# Reading a Binder Interface, One Substitution at a Time

The target is an AraC effector-binding domain-containing protein from an archaeon, and the binder is a small protein of 88 residues. Both structures and binding effects here are computed estimates, and only experiments could confirm them.

Target sequence: MKRGTSMNSHDIQIVKLEPMRAASVYAFGRSPEGEAWKKLVAWAKPKGLLDSINEHPIFGFNNPNPISDNSKYGYELWIKVSSEIEPYREVRIIEFRGGPYAVTRCEALGQPYMNIPATWQHLVDWCQINNHKIGYHQSMEKFITAGDNPDNLVLDLYCPIQM

Starting binder sequence: RFSKSFLEVFRALQRGFNEELIRALKKAIKNAESEEERELLKELLESVKEGGPRVYNYLLQKIFQFHRDEYGDDDLELFIRDFFFRRR

The predicted pose of the binder on its target:
């Protein structure tokens, strides 16, 4: 089986995410990503939580995935927070348990609808070829750049695995 | 231990978050073969009634966590691949 040559083997790493406390926002619709980001920015920016993506990493995922190109689907964003951050209206608090992941970088470069699915396919195939069973804990994309500019979108994709 | 009706819940979940899922959960509760299965299914049904589509990933994780060794490999592998190939 051909492994994606643009995604050579040293670009995929096995890591273990530690437990973290996160605030969660959610949107459901035909284009939920922008709505979820709008909710996150509105709540998080006044609190200074968007000042450092390294101190407050942001993860996203479909919940649920779309069934077809025209279906409604969900998108959820988590931002890591400290213990003093409390739930507020639609913003919930999640206690993420962490776990093992295979991780690779995805540079969407203005083509996220092509590059993100292709990178997920590569990562899942890599796991199976290398005898890492897919885990059932939450799959995630970690934002390396802000998620509001598709021309400069860089993500790390986190595929859950069983150790 | 999975009843036949529990497998119908999994297949309904693959088709989306809708009334079929609720009906499958109610049927699986009725036909559960253990108290452990029944308690899980009741918890899932309650979550669906209260949470809407936001609980989809929670349901999936609980189903797989509890019964991971009892699904057929072909069905599970196909679902896993489709799950990771997002559409927008």
């Amino acid at each position: 089986m051909k492994r994606g040559t643009s995604m050579n083997s040293h670009d995929i790493q096995i890591v273990k995410l530690e437990p973290m406390r996160a605030a969660s926002v959610y949107a459901f619709g035909r284009s939920p990503e922008g709505e979820a980001w709008k909710k996150l920015v509105a709540w998080a920016k006044p609190k200074g939580l968007l000042d450092s993506i390294n101190e407050h990493p942001i993860f996203g995922f479909n919940n649920p995935n779309p069934i077809s190109d025209n279906s409604k689907y969900g998108y959820e964003l988590w931002i890591k927070v400290s213990s003093e951050i409390e739930p507020y209206r639609e913003v919930r608090i999640i206690e993420f348990r962490g776990g093992p992941y295979a991780v690779t970088r995805c540079e969407a470069l203005g083509q996220p609808y092509m590059n993100i699915p292709a990178t997920w396919q590569h990562l899942v195939d890599w796991c199976q070829i290398n005898n890492h069973k897919i885990g059932y804990h939450q799959s995630m994309e970690k934002f390396i750049t802000a998620g509001d500019n598709p021309d400069n979108l860089v993500l790390d994709l986190y595929c859950p695995i069983q150790m | 231990r999975f009843s036949k009706s529990f497998l119908e819940v999994f297949r309904a979940l693959q088709r989306g978050f809708n009334e079929e899922l609720i009906r499958a959960l109610k049927k699986a509760i009725k036909n559960a073969e253990s108290e452990e299965e029944r308690e899980l299914l009741k918890e899932l049904l309650e979550s669906v009634k209260e949470g809407g589509p936001r609980v989809y990933n929670y349901l999936l994780q609980k189903i797989f966590q509890f019964h991971r060794d009892e699904y057929g490999d072909d069905d599970l592998e196909l679902f896993i691949r489709d799950f990771f190939f997002r559409r927008r």

The target site mixes three kinds of surface. Strand residues Ser24 to Phe28 and Phe61 to Pro64 offer aromatic rings and open backbone groups. The helix carrying Trp120, Val124 and Gln128 lies near the loop from Lys133 to Ser139, giving a largely nonpolar patch with polar edges. Charged residues, among them Arg92 and Lys133, lie around these. The starting binder meets the site mainly with helices 4 and 5.

Each variant is built on the working design, the best so far by predicted binding, and replaces it only if predicted to bind better. In the notation, p.Gly16Asn means that glycine 16 of the binder becomes asparagine. Target residues are always called so.

## p.Gly16Asn + p.Pro53Leu

Q: What's the predicted binding verdict on p.Gly16Asn + p.Pro53Leu?

A: Unfavorable: far weaker predicted binding, so the working design stays. Gly16, in a loop, only grazes target Ile67, while Pro53, in helix 4, rests against target Phe28. With both substitutions the model no longer settles on a placement, so no new contacts can be read. Leucine is as nonpolar as proline, so polarity at 53 is an unlikely cause; the pair leaves the blame open.

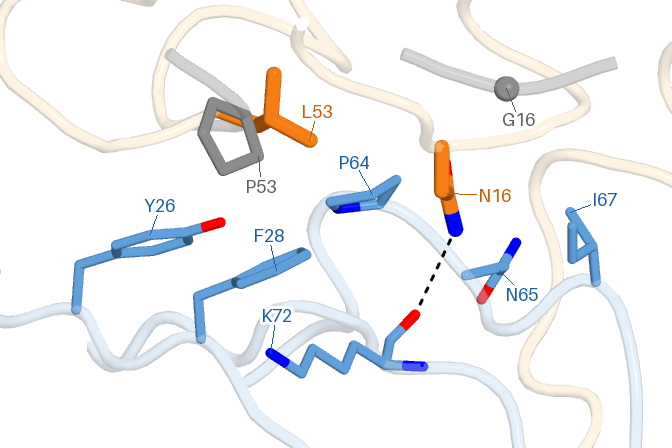
Close-up of p.Gly16Asn and p.Pro53Leu with target Tyr26, Phe28, Pro64, Asn65, Ile67 and Lys72; old side chains are gray, new ones orange, target residues blue. Dashes in these pictures mark polar contacts in a single prediction; the text follows the consensus of the predictions, so the two can differ.

## p.Pro53Leu + p.Ile80Val + p.Arg86Ser

Q: Hypothetically, would p.Pro53Leu + p.Ile80Val + p.Arg86Ser make this binder worse at binding the target or better?

A: Much worse, by prediction, and the working design is kept. Besides Pro53 on target Phe28, this variant alters Ile80 in helix 5, which sits against target Ile134 and Tyr136, and loop residue Arg86, which lightly meets target Asn62 and Asn65. The modelled complex is again unsettled. Valine is smaller but still nonpolar, and serine gives up a charge; nothing here shows which substitution matters most.

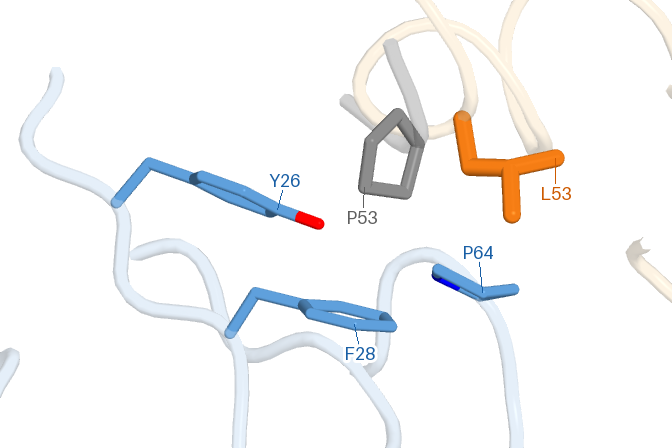
Close-up of p.Pro53Leu laid onto the earlier design's pose, with target Tyr26, Phe28 and Pro64.

## p.Arg54Met + p.Asp82Asn + p.Phe83Tyr

Q: What does p.Arg54Met + p.Asp82Asn + p.Phe83Tyr do to predicted binding?

A: It weakens it greatly, and the working design stands. In helix 4, the Arg54 side chain hydrogen-bonds to target Ser24, both side chain and backbone, and lies against target Tyr26 and Arg92; its own backbone bonds to target Asn63. In helix 5, Asp82 has no steady contact, and Phe83 offers a backbone hydrogen bond to target Asn65. No reliable placement emerges for the variant. A likely factor is that methionine cannot replace arginine's side-chain hydrogen bonds, even though it removes a positive charge close to target Arg92.

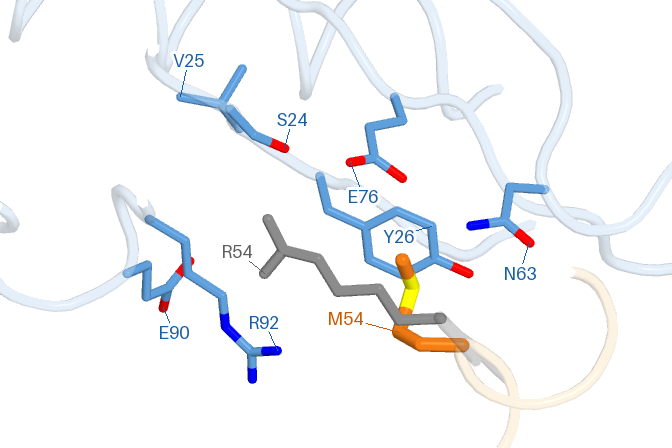
Close-up of p.Arg54Met laid onto the earlier design's pose, with target Ser24, Val25, Tyr26, Asn63, Glu76, Glu90 and Arg92.

## p.Arg68Asp + p.Glu77Gln + p.Arg81Leu

Q: What verdict would you give p.Arg68Asp + p.Glu77Gln + p.Arg81Leu for binding the target?

A: Favorable; predicted binding goes up by a large margin, and this becomes the working design. Arg68, in helix 4, lies against target Tyr136; Asp68 still does and adds a hydrogen bond to it. In helix 5, Glu77 merely brushes target Gln128, whereas Gln77 rests on target Lys133 and Ile134 and its side chain bonds to the backbone of Ile134. Arg81 loses a salt bridge with target Asp125 and a hydrogen bond to target Gln128; Leu81 keeps only the contact with Gln128. Binder Gln65 also gains contact with target Tyr136. The new polar contacts at 68 and 77 plausibly outweigh the lost ones, but the three substitutions are not separated.

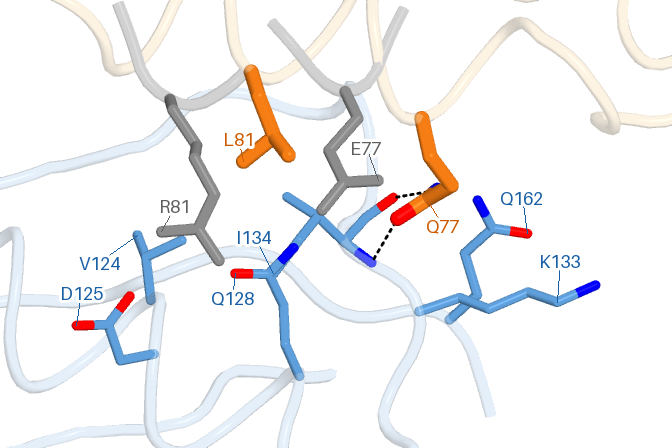
Close-up of p.Arg81Leu and p.Glu77Gln with target Val124, Asp125, Gln128, Lys133, Ile134 and Gln162.

## p.Arg15Phe + p.Gly51Asp

Q: What consequence does p.Arg15Phe + p.Gly51Asp have for the predicted binding of the binder to the target?

A: Binding becomes stronger in the prediction, and the pair is carried forward. Arg15, in helix 1, grazes target Ile67, and Phe15 does no more. Gly51, in helix 3, has no steady contact, while Asp51 forms a salt bridge with target Arg92. Attraction between opposite charges is the likelier source of the gain, though Phe15 is not tested apart from it.

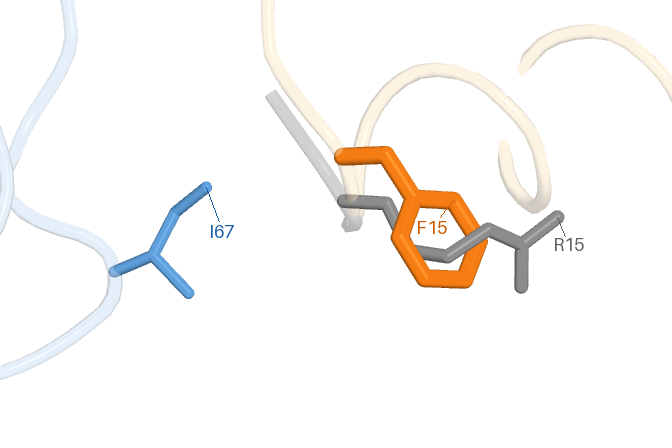
Close-up of p.Arg15Phe with target Ile67.

## p.Gly16Asn + p.Pro53Leu + p.Phe79Val

Q: What's the predicted binding verdict on p.Gly16Asn + p.Pro53Leu + p.Phe79Val?

A: Unfavorable: far weaker predicted binding, with no change to the working design. This time the placement is readable. Asn16 now rests on target Pro64 and Ile67, Leu53 stays against target Phe28, and helix 5 residue 79 has no steady contact before or after. Binder Gln61 gains contact with target His137, while Ile80 loses target Gly135. These small shifts do not explain so large a drop.

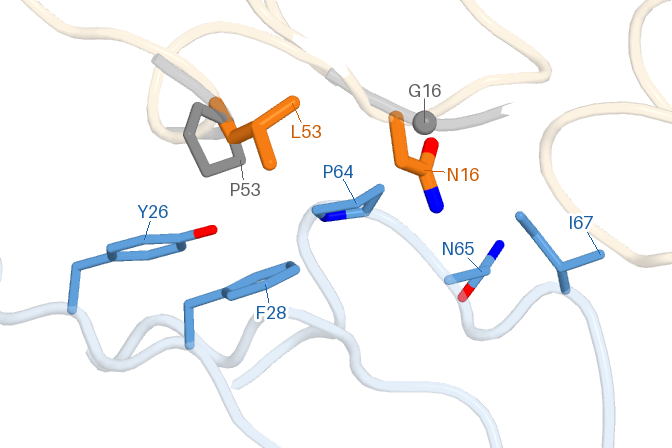
Close-up of p.Pro53Leu and p.Gly16Asn with target Tyr26, Phe28, Pro64, Asn65 and Ile67.

## p.Phe6Met + p.Gly16Asn

Q: Hypothetically, would p.Phe6Met + p.Gly16Asn make this binder worse at binding the target or better?

A: Neither, by prediction; binding is about the same and the working design stays. Residue 6, in helix 1, has no steady contact either way. Asn16 rests on target Pro64 and Ile67, and its side chain hydrogen-bonds to the backbone of target Asn65 and Lys72. Nearby, Asp73 trades its salt bridge with target Lys133 for a hydrogen bond to target Gln162, and Asp74 takes over the salt bridge. Asparagine's polar side chain suits this spot, yet its new contacts bring no net gain here.

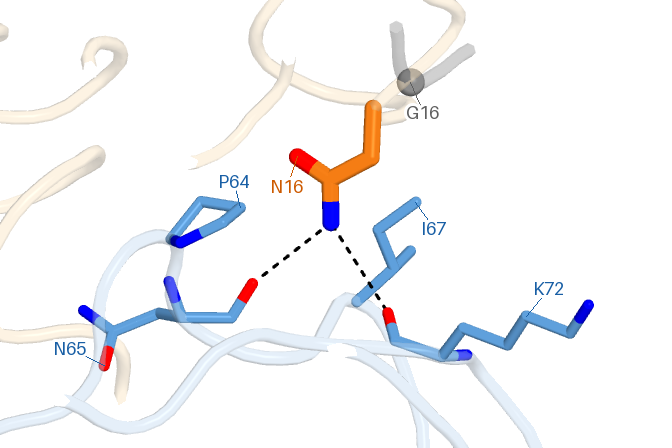
Close-up of p.Gly16Asn with target Pro64, Asn65, Ile67 and Lys72.

## p.Gly16Leu + p.Asp73Glu

Q: What does p.Gly16Leu + p.Asp73Glu do to predicted binding?

A: It weakens it, and the working design is retained. Leu16 rests on target Pro64 and Ile67, where Gly16 only grazes Ile67. Glu73 has the same charge as Asp73, but loses the salt bridge with target Lys133, and binder Leu76 loses target Tyr136. Leucine, unlike asparagine, has no side chain able to hydrogen-bond, so its nonpolar contact may not repay what is lost elsewhere.

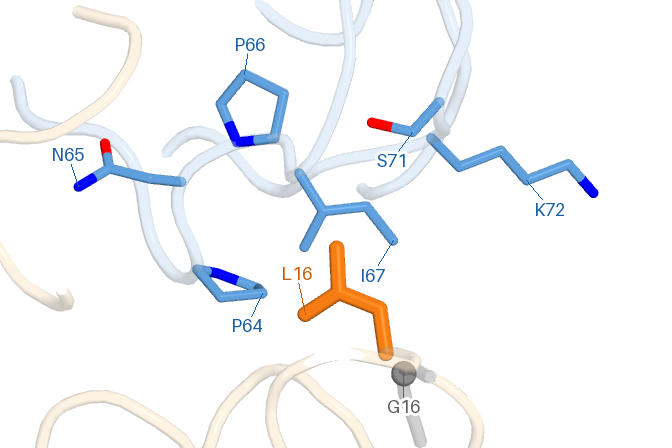
Close-up of p.Gly16Leu with target Pro64, Asn65, Pro66, Ile67, Ser71 and Lys72.

## p.Arg23Ala + p.Asp73Ser

Q: What verdict would you give p.Arg23Ala + p.Asp73Ser for binding the target?

A: Neutral; predicted binding is about flat, and the working design remains. Residue 23, in helix 2, has no steady target contact as arginine or alanine. In the loop, Ser73 swaps the salt bridge with target Lys133 for a hydrogen bond to target Gln162, and neighboring Asp74 picks up Lys133. That handover of charge probably cushions the loss.

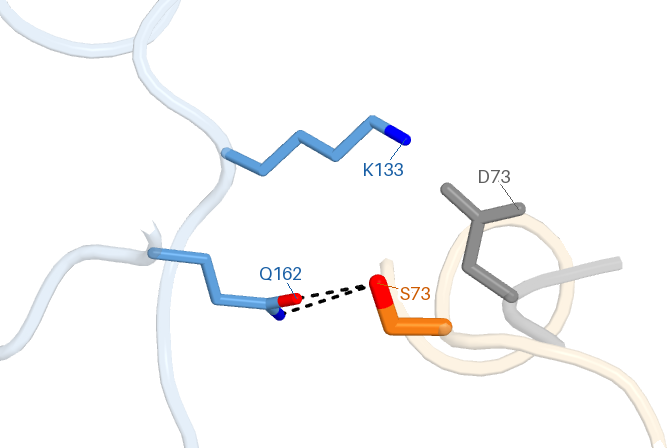
Close-up of p.Asp73Ser with target Lys133 and Gln162.

## p.Gly16Asn + p.Pro53Leu + p.Ile80Val

Q: What consequence does p.Gly16Asn + p.Pro53Leu + p.Ile80Val have for the predicted binding of the binder to the target?

A: Binding becomes far weaker in the prediction, so nothing is carried forward. Asn16 rests on target Pro64 and Ile67, and Leu53 keeps target Phe28. Ile80 touches target Ile134, Gly135 and Tyr136; the smaller Val80 keeps only Tyr136, while binder Leu81 gains Ile134. Valine's smaller size may contribute, but Asn16 and Leu53 already appear together in variants that fall far without it.

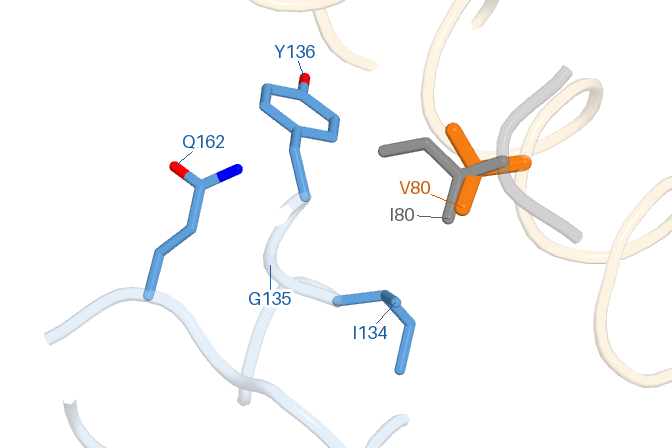
Close-up of p.Ile80Val with target Ile134, Gly135, Tyr136 and Gln162.

## p.Asp51Leu + p.Pro53Lys + p.Arg87Glu

Q: What's the predicted binding verdict on p.Asp51Leu + p.Pro53Lys + p.Arg87Glu?

A: Unfavorable: far weaker predicted binding, and the working design holds. Asp51 forms the salt bridge with target Arg92, Pro53 sits against target Phe28, and loop residue Arg87 grazes target Asn62 and Asn65. The variant's placement is too uncertain to read. Leucine carries no charge and cannot form a salt bridge with Arg92, a probable part of the loss, but the other two substitutions remain suspects.

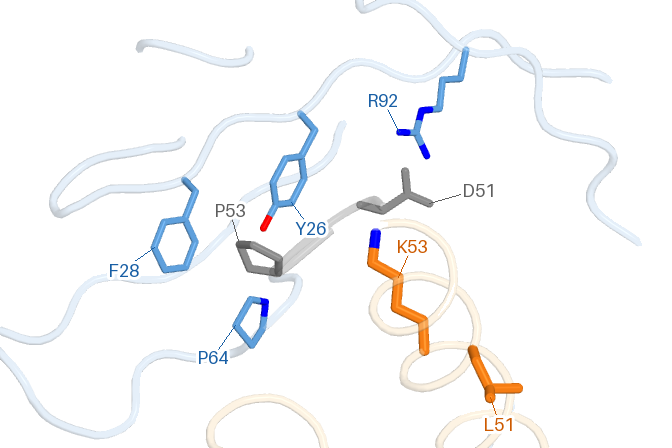
Close-up of p.Pro53Lys and p.Asp51Leu laid onto the earlier design's pose, with target Tyr26, Phe28, Pro64 and Arg92.

## p.Gly16Asn + p.Gln65Arg

Q: Hypothetically, would p.Gly16Asn + p.Gln65Arg make this binder worse at binding the target or better?

A: Neither better nor worse to any real degree, by prediction; the working design stays. Asn16 again meets target Pro64 and Ile67 and bonds through its side chain to the backbone of target Asn65 and Lys72. In helix 4, residue 65 lies against target Tyr136 as glutamine or arginine, and binder Asp74 gains a salt bridge with target Lys133. Both side chains at 65 are long and polar, which may be why the swap is tolerated.

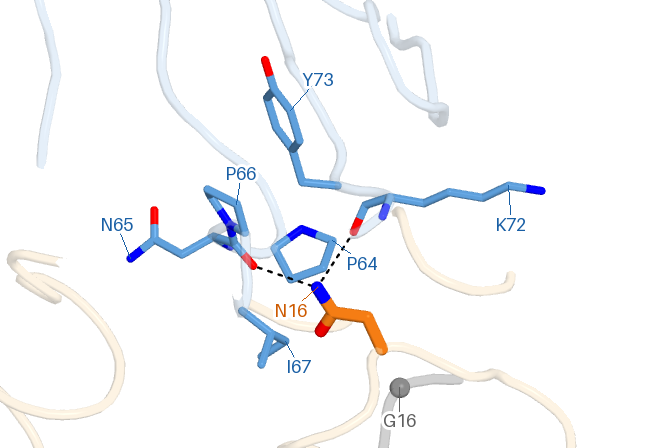
Close-up of p.Gly16Asn with target Pro64, Asn65, Pro66, Ile67, Lys72 and Tyr73.

## p.Gly16Asn + p.Lys27Arg + p.Leu76Thr

Q: What does p.Gly16Asn + p.Lys27Arg + p.Leu76Thr do to predicted binding?

A: It strengthens it, and this becomes the working design. Asn16 rests on target Pro64 and Ile67 and hydrogen-bonds through its side chain to the backbone of target Asn65 and Lys72. Residue 27, in helix 2, stays positive and without steady contact. Leu76, in helix 5, lies against target Tyr136, but Thr76 only skims it. Elsewhere Asp68 loses its hydrogen bond to Tyr136, Asp73 its salt bridge with target Lys133, and Ile80 its contact with target Gly135. The contacts do not fully explain the gain, since Asn16 makes the same ones in variants that bring none.

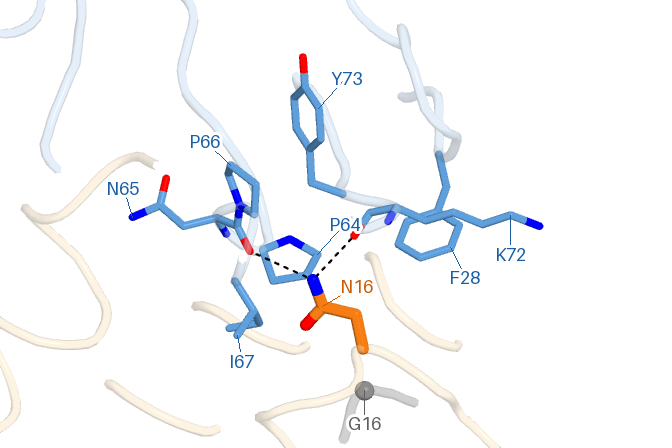
Close-up of p.Gly16Asn with target Phe28, Pro64, Asn65, Pro66, Ile67, Lys72 and Tyr73.

## p.Pro53Leu + p.Gln65Arg + p.Asp75Pro

Q: What verdict would you give p.Pro53Leu + p.Gln65Arg + p.Asp75Pro for binding the target?

A: Unfavorable; predicted binding goes down sharply, and the working design stays. Pro53 now has a backbone hydrogen bond to target Tyr26 as well as its contact with target Phe28; Leu53 keeps only the latter. Arg65 still lies against target Tyr136, which binder Gln61 now touches too. Residue 75, in helix 5, has no steady contact either way. The lost backbone bond may contribute, but cannot be the whole story, because leucine also appears in failing variants where that bond was absent beforehand.

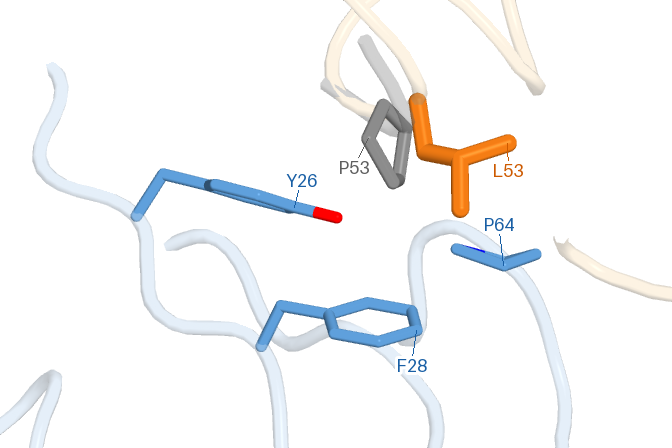
Close-up of p.Pro53Leu with target Tyr26, Phe28 and Pro64.

## p.Leu7Gln + p.Gln65Arg + p.Ile80Val

Q: What consequence does p.Leu7Gln + p.Gln65Arg + p.Ile80Val have for the predicted binding of the binder to the target?

A: Almost none; predicted binding is about unchanged, as is the working design. Residue 7, in helix 1, has no steady contact. Arg65 keeps target Tyr136, and Val80 keeps both target Ile134 and Tyr136. Binder Gln61 and Thr76 gain contact with Tyr136, and Asp68 hydrogen-bonds to it. Valine is nonpolar like isoleucine, which probably explains why it is accepted.

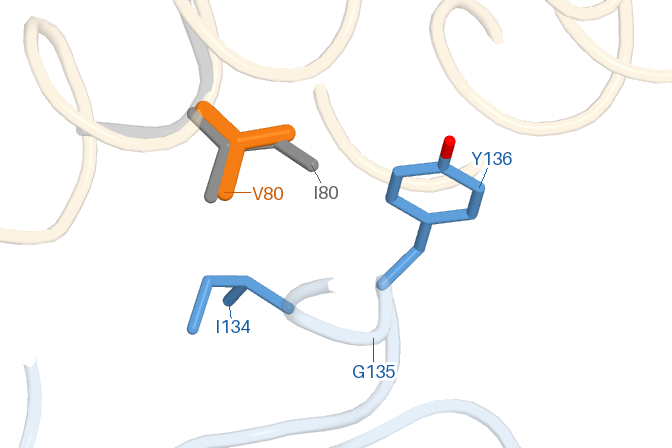
Close-up of p.Ile80Val with target Ile134, Gly135 and Tyr136.

## p.Asn16Leu + p.Pro53Leu + p.Asp68Ile

Q: What's the predicted binding verdict on p.Asn16Leu + p.Pro53Leu + p.Asp68Ile?

A: Unfavorable: far weaker predicted binding, and the working design is kept. Leu16 still touches target Pro64 and Ile67 but loses the hydrogen bonds to the backbone of target Asn65 and Lys72, which its nonpolar side chain cannot make. Leu53 keeps target Phe28 without the backbone bond to target Tyr26. Ile68 stays against target Tyr136, and binder Gln61 gains target His137. The lost hydrogen bonds are a reasonable partial explanation, with no single substitution isolated.

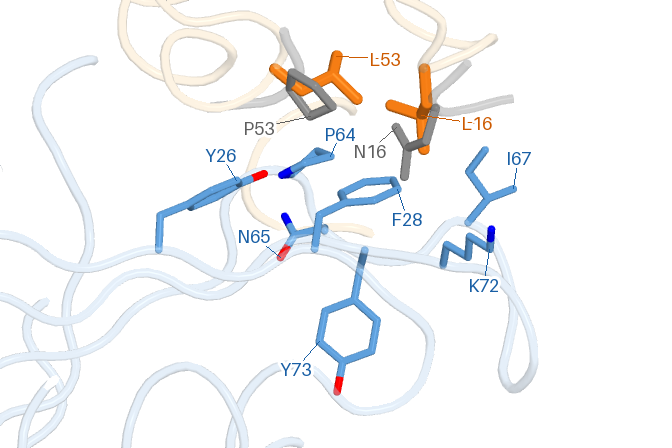
Close-up of p.Asn16Leu and p.Pro53Leu with target Tyr26, Phe28, Pro64, Asn65, Ile67, Lys72 and Tyr73.

## p.Thr76Met + p.Leu81Ser + p.Arg88Asn

Q: Hypothetically, would p.Thr76Met + p.Leu81Ser + p.Arg88Asn make this binder worse at binding the target or better?

A: Much worse, by prediction, so the working design remains. Thr76 skims target Tyr136, and Met76 has no steady contact. Residue 81 lightly meets target Val124, Gln128 and Ile134 as leucine or serine. At the tail, Arg88 grazes target Asp69, while Asn88 grazes target Pro117 instead. Asp68 even regains its hydrogen bond to Tyr136. Polar serine suits nonpolar Val124 and Ile134 less well, but such slight contacts do not account for the size of the drop.

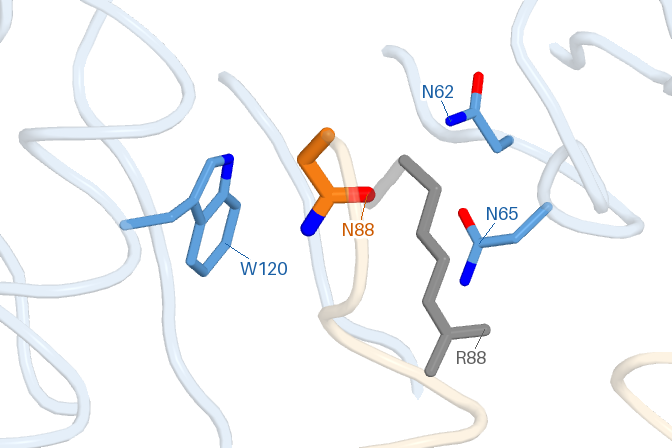
Close-up of p.Arg88Asn, the old binder laid onto the new pose, with target Asn62, Asn65 and Trp120.

## p.Tyr56Gln + p.Asn57Leu + p.Arg87His

Q: What does p.Tyr56Gln + p.Asn57Leu + p.Arg87His do to predicted binding?

A: It weakens it greatly, and the working design is unchanged. In helix 4, Tyr56 lies against target Pro64. The Asn57 side chain hydrogen-bonds to the backbone of target Asn62 and to target Gln138, and its own backbone bonds to target Asn63. Arg87 has no steady contact. The model finds no dependable placement for the variant. Leucine cannot supply asparagine's side-chain hydrogen bonds, a likely contributor, though glutamine's loss of the aromatic ring at 56 may matter too.

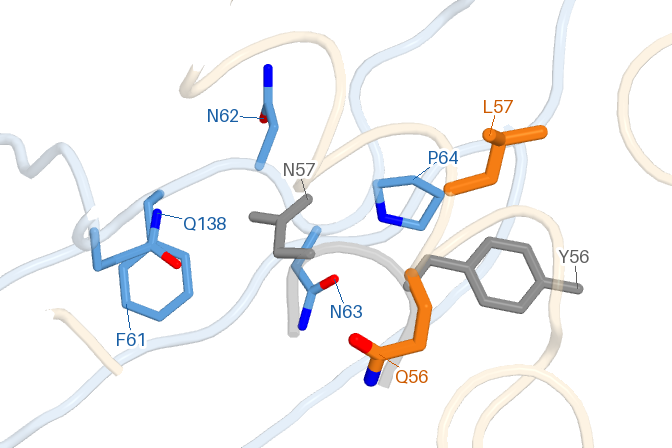
Close-up of p.Asn57Leu and p.Tyr56Gln laid onto the earlier design's pose, with target Phe61, Asn62, Asn63, Pro64 and Gln138.

## The Best Design

The best design overall is the one that took on p.Gly16Asn + p.Lys27Arg + p.Leu76Thr, on top of the substitutions at 15, 51, 68, 77 and 81. It is predicted to bind far more strongly than the starting binder.

Final binder sequence: RFSKSFLEVFRALQFNFNEELIRALKRAIKNAESEEERELLKELLESVKEDGPRVYNYLLQKIFQFHDDEYGDDDTQLFILDFFFRRR

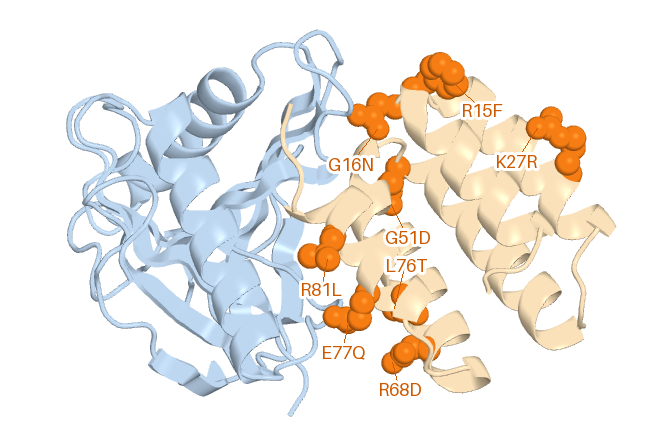
The whole final complex, with the target pale blue, the binder pale orange, and side chains that differ from the start shown as orange spheres.

## What This Target Wants from a Binder

The predictions favor a helix 4 that keeps Pro53 near target Tyr26 and Phe28, Arg54 on target Ser24, Tyr56 on target Pro64, and Asn57 among target Asn62, Asn63 and Gln138. Every variant that replaces Pro53, with leucine or lysine, falls far, though always with partners. Positions 54, 56 and 57 are each changed only once, also in company, so their lesson is plausible rather than proven.

Around that core, an acidic residue at 51 suits target Arg92. Position 16 appears to favor asparagine over leucine, while glycine is tolerable. Position 65 accepts glutamine or arginine against target Tyr136. Aspartate at 68 and glutamine at 77 arrive with a large predicted gain, shared with leucine at 81. Position 80 suits a nonpolar side chain, isoleucine or valine, beside target Ile134 and Tyr136. In the final model, Phe85 fills the nonpolar patch around target Trp120, Val124 and Pro160; it is never varied, so keeping it is the cautious choice.

What to avoid, on these predictions, is disturbing Pro53, giving up the side-chain hydrogen bonds at 54 and 57, or removing the negative charge at 51, though none of these is tested alone. A final caution is that keeping a contact does not guarantee keeping predicted binding: Leu53 still touches target Phe28 in variants that fall far.